# An antibody Fv against an AlpA family transcriptional regulator

The target is an AlpA family transcriptional regulator from Burkholderiales.

Target sequence: MDAQTQAPALHLAHTAKPVTPRDRLIRLPQVVAVVNFQKSTIYGWIKEGKFPRPIQIGRMSAWPESAVHQWVQDRIQEAQQ

Starting heavy chain (HC) and light chain (LC), each numbered sequentially: VH: QVQLVQSGAEVKKPGSSVKVSCKASGGTFSNYRWSWVRQAPGQGLEWMGWIIPILDMINYAQKFQGRVIITADESSNTAYMELNSLKSEDTAVYYCAKRDSPLGQIGPPELYEDREIWGQGTMVTVSS VL: DIVLTQTPLSLPVSLGDQASISCRSSQSLLDDMGDSLLHWYLQKPGQSPKLLIYKASNRASGVPDRFSGSGSGTDFTLKISRVEAEDLGVYFCSQRVDPSSWTFGAGTKLELK

Folding the sequences together gives this model.
Amino acid sequence: MDAQTQAPALHLAHTAKPVTPRDRLIRLPQVVAVVNFQKSTIYGWIKEGKFPRPIQIGRMSAWPESAVHQWVQDRIQEAQQ
Amino acid sequence: QVQLVQSGAEVKKPGSSVKVSCKASGGTFSNYRWSWVRQAPGQGLEWMGWIIPILDMINYAQKFQGRVIITADESSNTAYMELNSLKSEDTAVYYCAKRDSPLGQIGPPELYEDREIWGQGTMVTVSS
Amino acid sequence: DIVLTQTPLSLPVSLGDQASISCRSSQSLLDDMGDSLLHWYLQKPGQSPKLLIYKASNRASGVPDRFSGSGSGTDFTLKISRVEAEDLGVYFCSQRVDPSSWTFGAGTKLELK
Repeated sequence: MDAQTQAPALHLAHTAKPVTPRDRLIRLPQVVAVVNFQKSTIYGWIKEGKFPRPIQIGRMSAWPESAVHQWVQDRIQEAQQ
Repeated sequence: QVQLVQSGAEVKKPGSSVKVSCKASGGTFSNYRWSWVRQAPGQGLEWMGWIIPILDMINYAQKFQGRVIITADESSNTAYMELNSLKSEDTAVYYCAKRDSPLGQIGPPELYEDREIWGQGTMVTVSS
Repeated sequence: DIVLTQTPLSLPVSLGDQASISCRSSQSLLDDMGDSLLHWYLQKPGQSPKLLIYKASNRASGVPDRFSGSGSGTDFTLKISRVEAEDLGVYFCSQRVDPSSWTFGAGTKLELK
């Protein structure tokens, strides 16, 4: 995964006061660091519908940080059973 | 089923501004991408910008940079597009659209990415 | 700027004909996962556009299987194996590869001879 690829955005602007907590995007190297599995495994899981789908910002895939962490928590909970 | 309902038609003078609303009838609001697209009479489609409220992210088409303001109000489940310094060339039908899947959803893409919901359109006429 | 060129701009047909519409992009539409970010819409008179095909070849929900999309990178085709009256209207291709630009082709009007 080329870490030089940049999520494209012209600017960030605030919406009206949010009623839900804000989230942020993380890119594949950060996803790999959180889940500790190789890129090919993560992409395979996405194709099988077993991992959060990225959003496309231009050509770049990015993930909501909360979704990746929730996936980890769900896997931990399954292991305790 | 979710519907997008836009505000009614408007007639404006050159140099004024218009603000079009787009209200979703249900669903979650903040974790979707909302887009604005316009269509001049007899012409094709022209994207104006999008907003993703949960990320505090907005992008504007270069043509409209500086003239368009896109906002969202989560409490009323409504997105807005304001176009300033109107010209006769801005006469068009203005559409809002959103994807019918939340960000970060787990599952096969055909269940989520194949739905896109468009509003009915808002005719804005700019004439002197 | 990514330019989408549709051909033909007008496509007269008889009901039951096959129809083929081309969309050519000035730049590759591949994303970092290998998908082509090219989409097809149908707009009937007086209606908003409706998504027909996403990511070059995937039919949107409720789209009949007589519609098919093909192509990758820069050259894309929409085919209708047997045109029905409900298929008449204007077809647009679109791309979202540039995050500050969601652009559309000029449109192809599918109409009766």

All structures and binding effects here are model predictions, and experiments might show otherwise.

## The LC CDR1 loop

The first trial makes the edit LC M33->F, replacing a methionine that packs against target Y43. With this edit in place, predicted binding is stronger than for the starting design, and the edit is kept. The pose shifts, and the phenylalanine contacts target L28, K39, Y43, I46 and W63. Its ring probably fills this largely hydrophobic patch better than the slender methionine does.

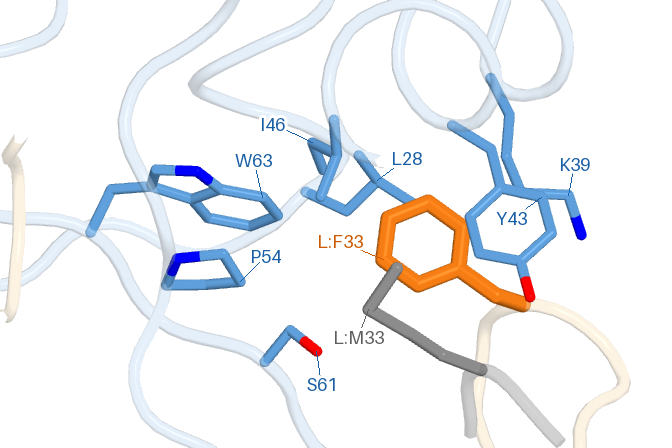
LC M33->F beside target L28, K39, Y43, I46 and W63, with the old side chain gray, the new one orange and target residues blue. Throughout, dashed lines are the polar contacts of just the one model drawn; the discussion ignores those that don't recur across predictions.

LC D31->G removes a side chain that lies against target R59. In comparison to the best design so far, this variant shows a loss of predicted affinity and is set aside. Glycine scarcely reaches R59, and LC D35 loses its hydrogen bond to target Y43, although LC D32 gains contacts. The aspartate may both complement the arginine and steady the loop.

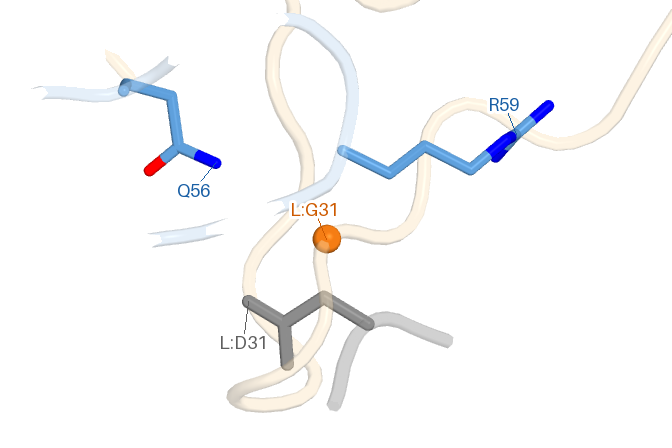
LC D31->G near target Q56 and R59.

## The CDR3 loops and their neighbors

The next trial combines HC P109->H + HC Y112->D + LC V97->E. HC P109 grazes target K47 and E48, while HC Y112 packs on target G49 and R53 and hydrogen-bonds to F51 and R53. LC V97 rests on target R59 and pairs with its backbone. Should the binder carry these edits, its predicted affinity will fall sharply, so they are dropped. No reliable pose emerges. Putting charges in place of two packing side chains may be costly, but no edit is isolated.

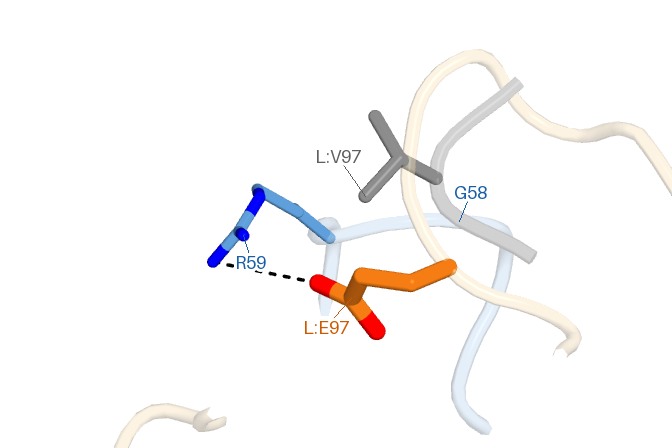
LC V97->E near target G58 and R59.

HC P102->E replaces a proline at the fringe of target R53. Once this edit is made, the binder is predicted to bind more loosely, and the proline stays. The glutamate forms no salt bridge with R53, and LC S28 loses its backbone hydrogen bond to target R59. Proline's rigidity may matter more here than a complementary charge.

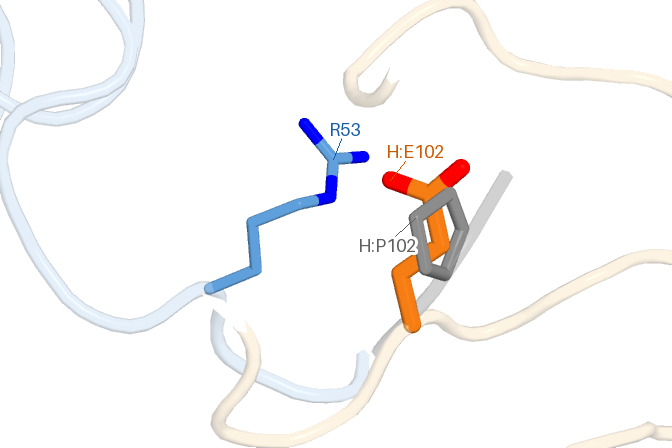
HC P102->E near target R53.

In HC I52->Q + HC G104->A + LC D35->G, the isoleucine packs on target I55, the glycine pairs with the backbone of target R53, and the aspartate contacts and hydrogen-bonds to target Y43. With these edits in place, predicted binding is much weaker than for the best design so far, and none is kept. The complex cannot be modelled with confidence. Lost packing, a restricted backbone or a missing hydrogen bond could each contribute.

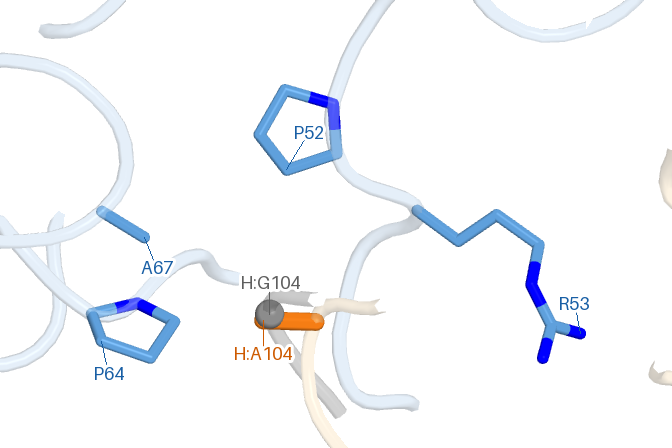
HC G104->A near target P52, R53, P64 and A67.

## Around target Y43 and the Q56 strand

LC D32->E lengthens an acid that forms a salt bridge with target R27 and backbone hydrogen bonds with target K39 and R59. In comparison to the best design so far, the variant shows a gain in predicted affinity and is carried forward. In a shifted pose, the glutamate packs on target Y43 and hydrogen-bonds to Y43 and S61, while HC CDR2 trades some packing for backbone bonds to target R22 and D23. The extra reach may help, though the rearrangement obscures the cause.

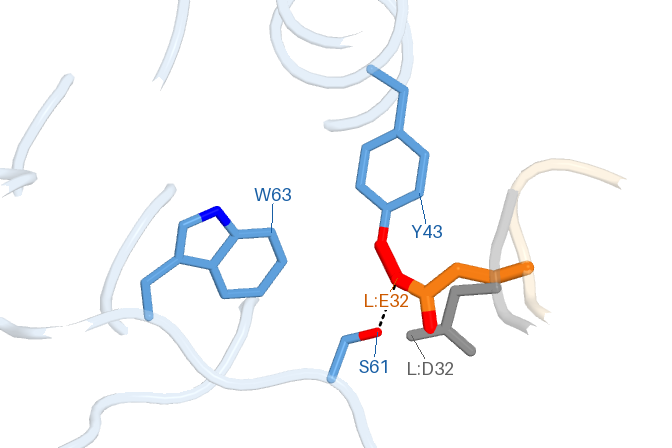
LC D32->E near target Y43, S61 and W63, with the old binder laid onto the new pose.

LC D35->F alters a residue that now only brushes target R53. Should the binder carry it, predicted affinity will fall, so the aspartate remains. The ring finds no steady partner, HC R33 loses its hydrogen bond to the backbone of target Q56, and HC W50 leaves target I57. The cost therefore seems indirect.

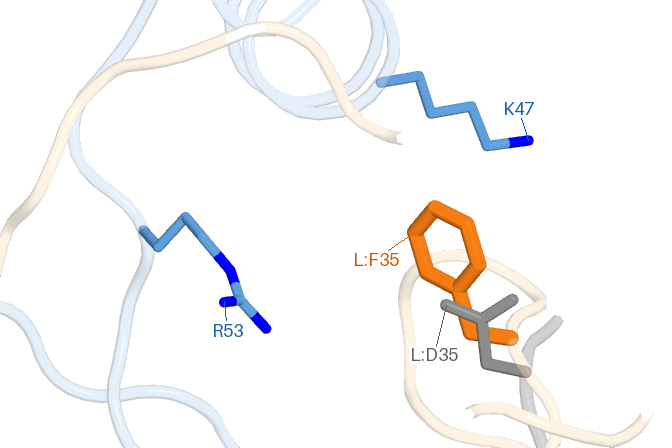
LC D35->F near target K47 and R53.

HC I52->V + HC I106->V + LC L37->Y changes a residue skirting target I55 and I57, one packed on target K50, F51 and P52, and one packed on target Q56, respectively. Once these edits are made, the binder is expected to bind more loosely, and they are discarded. HC V106 keeps the same partners, but HC V52 and LC Y37 have no steady contact, and the shifted pose separates LC V97 from target R59. These losses may explain the decline, without implicating a single edit.

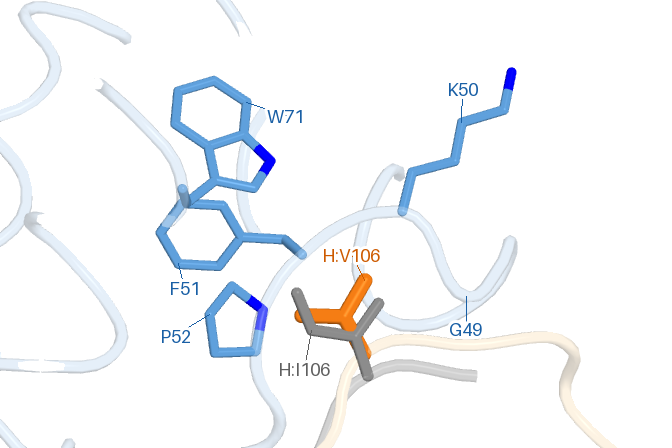
HC I106->V near target G49, K50, F51, P52 and W71.

LC E32->Y replaces the glutamate that hydrogen-bonds to target Y43 and S61. With this edit in place, predicted binding is far weaker than for the best design so far, and glutamate is retained. Tyrosine still packs on Y43 but makes neither hydrogen bond. The site appears to want a flexible acid, for which aromatic bulk is a poor substitute.

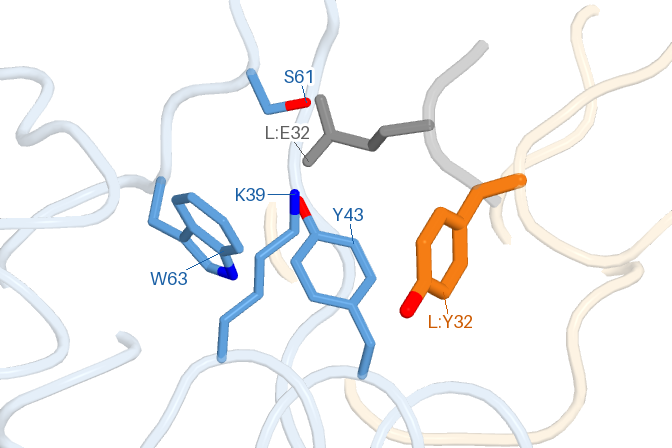
LC E32->Y near target K39, Y43, S61 and W63.

## Around target R53 and R59

In HC Q105->G + HC Y112->F + LC P99->I, the glutamine pairs with the backbone of target R53, the tyrosine packs on R53, and the proline sits against target I57 and G58. In comparison to the best design so far, this variant shows a loss of predicted affinity and is not kept. Both R53 contacts survive a change of pose, but LC I99 misses G58 and HC W50 leaves I57. Adding a glycine and removing a proline may loosen the loops, though the contacts do not settle the cause.

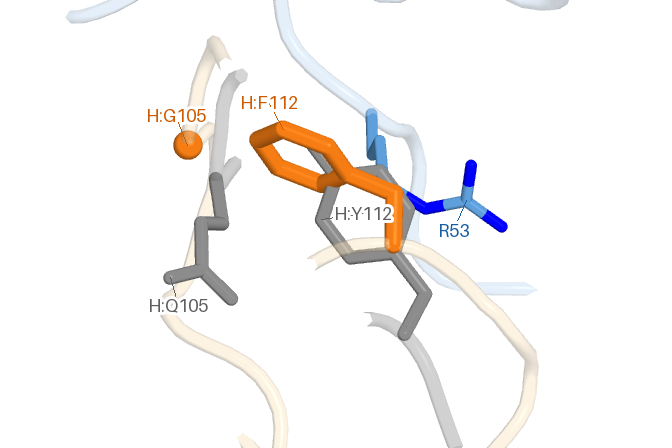
HC Y112->F + HC Q105->G near target R53.

LC S28->N changes a serine in marginal contact with target R59. Should the binder carry it, predicted affinity will hold roughly steady, so it is not adopted. Asparagine hydrogen-bonds to R59 through both backbone and side chain, but the pose moves and HC CDR2 gives up its backbone bonds to target R22 and D23 while gaining some packing. Gains and losses may cancel.

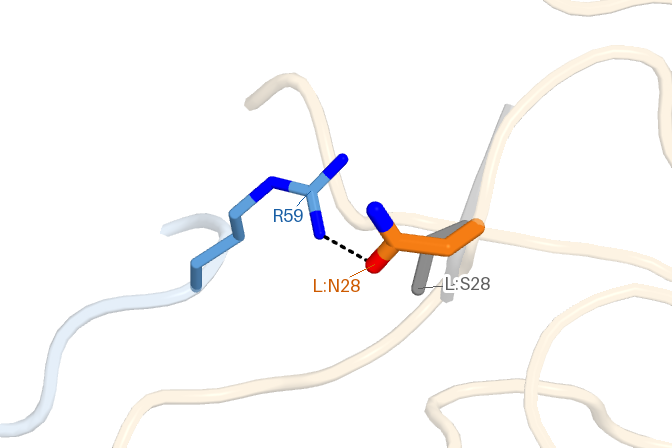
LC S28->N near target R59, with the old binder laid onto the new pose.

HC P109->E + LC S28->Y + LC L37->N replaces residues lightly touching target K47 and R59, and the leucine packed on target Q56. Once these edits are made, the binder is predicted to bind about as before, and the best design so far stands. None of the new residues holds a steady contact, while LC P99 picks up Q56. These positions seem fairly tolerant, unless opposing effects are hidden in the combination.

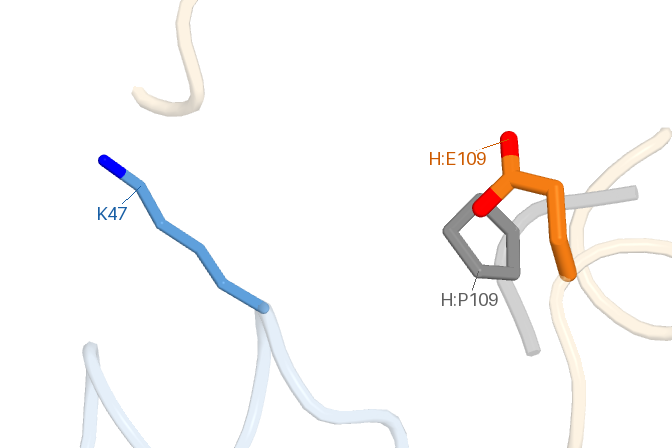
HC P109->E near target K47.

HC S101->V + LC S28->N + LC R96->K involves a serine with no steady contact, the serine beside target R59, and an arginine grazing target G58. With these edits in place, predicted binding is stronger than for the best design so far, and all three are carried forward. In a shifted pose, HC V101 and HC L55 pack on target I55, LC N28 hydrogen-bonds to R59, and LC K96 remains marginal. Since LC S28->N alone changed little, the valine's hydrophobic contact is a plausible contributor, but it is not tested separately.

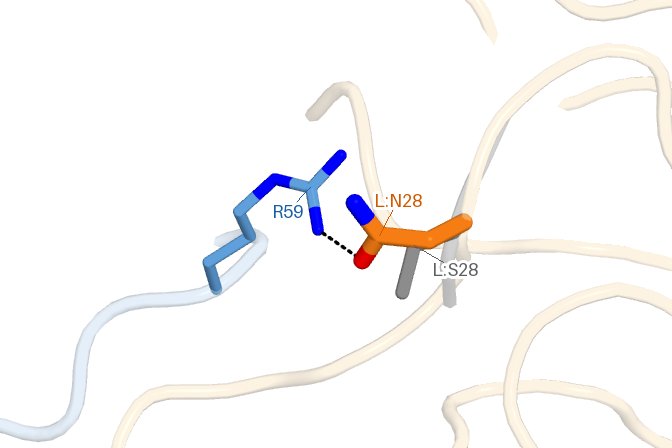
LC S28->N near target R59, with the old binder laid onto the new pose.

LC L30->E changes a residue whose backbone hydrogen-bonds to target R59. In comparison to the best design so far, the variant shows essentially no change in predicted affinity, and leucine stays. The backbone bond persists, although LC N28 loses its side-chain bond to R59. A contact made by the main chain probably depends little on which side chain is attached.

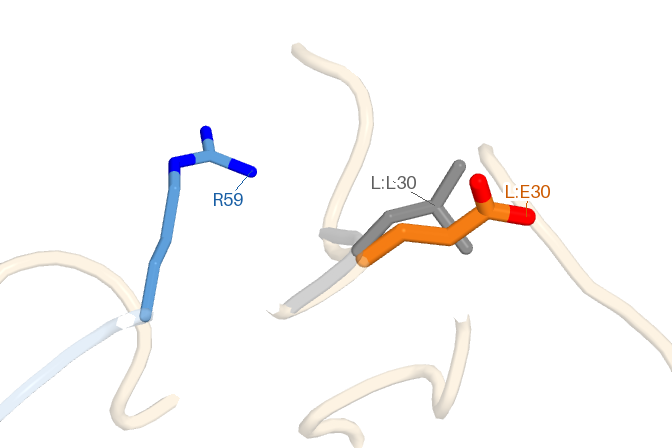
LC L30->E near target R59, with the old binder laid onto the new pose.

## HC CDR2 and the tip of HC CDR3

In HC L55->Q + HC G107->Y + LC L29->I, HC L55 packs on target L25 and I55, HC G107 makes a backbone hydrogen bond to target R53, and LC L29 skims target R59. Should the binder carry these edits, predicted affinity will fall, so they are left out. The pose shifts, and the glutamine keeps L25 but exchanges I55 for a bond to the backbone of target D23. The tyrosine loses the R53 bond, and the isoleucine stays peripheral. A bulky residue may distort the HC CDR3 tip, though the blame cannot be apportioned.

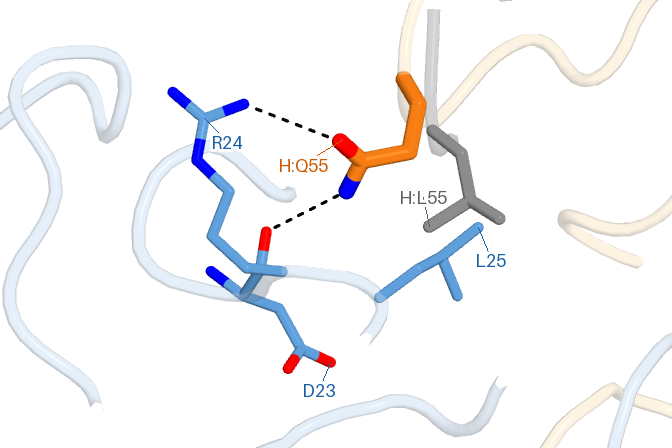
HC L55->Q near target D23, R24 and L25, with the old binder laid onto the new pose.

HC I106->N + HC G107->K + LC D31->F replaces the isoleucine on target K50, F51 and P52, the glycine bonded to target R53, and the aspartate against target R59. Once these edits are made, the binder is predicted to bind far more loosely, and they are dropped. No dependable pose is found. Disturbing hydrophobic packing and both arginine sites together may be more than the interface can absorb.

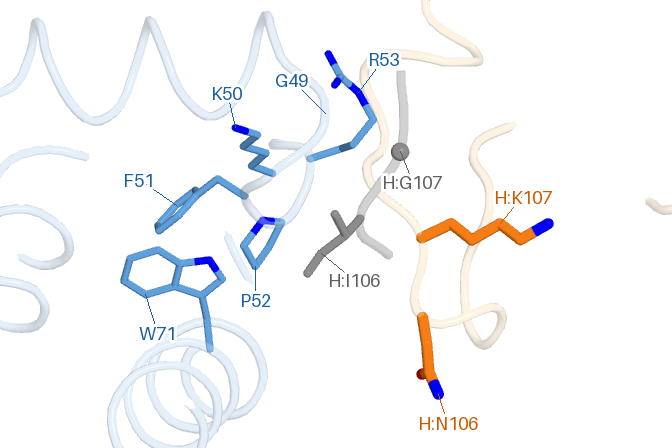
HC I106->N + HC G107->K near target K50, F51, P52 and R53, with the variant laid onto the earlier design's pose.

## What the target wants from a binder

The best design overall carries HC S101->V + LC S28->N + LC D32->E + LC M33->F + LC R96->K. Its interface is modelled with confidence, and its predicted binding is far stronger than that of the starting design.

Final sequence: VH: QVQLVQSGAEVKKPGSSVKVSCKASGGTFSNYRWSWVRQAPGQGLEWMGWIIPILDMINYAQKFQGRVIITADESSNTAYMELNSLKSEDTAVYYCAKRDVPLGQIGPPELYEDREIWGQGTMVTVSS VL: DIVLTQTPLSLPVSLGDQASISCRSSQNLLDEFGDSLLHWYLQKPGQSPKLLIYKASNRASGVPDRFSGSGSGTDFTLKISRVEAEDLGVYFCSQKVDPSSWTFGAGTKLELK

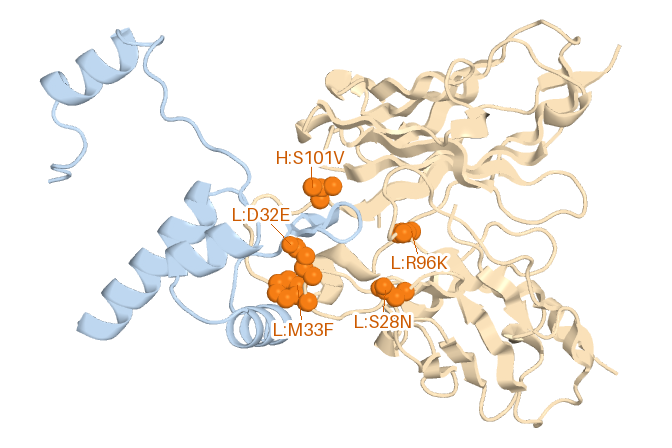
The whole final complex, with the target pale blue, the binder pale orange and side chains that differ from the start as orange spheres.

The predictions most clearly favor an aromatic ring at LC 33, against target L28, Y43, I46 and W63, and a long acid at LC 32, which in the final model forms a salt bridge with target R27. They also favor aspartate at LC 31 and LC 35 and proline at HC 102. Target R59 is held largely through the backbone at LC 28, 30, 32 and 97, and the side chains at LC 28 and LC 30 appear tolerant of change.

On evidence from combined edits, the predictions favor hydrophobic residues at HC 55 and HC 101 for target I55, and at HC 106 for target F51 and P52. Around target R53, they favor keeping the glycines at HC 104 and HC 107 and the tyrosine at HC 112. They disfavor aromatic replacements for the acids of LC CDR1, and changing several contact residues at once often carries a predicted cost.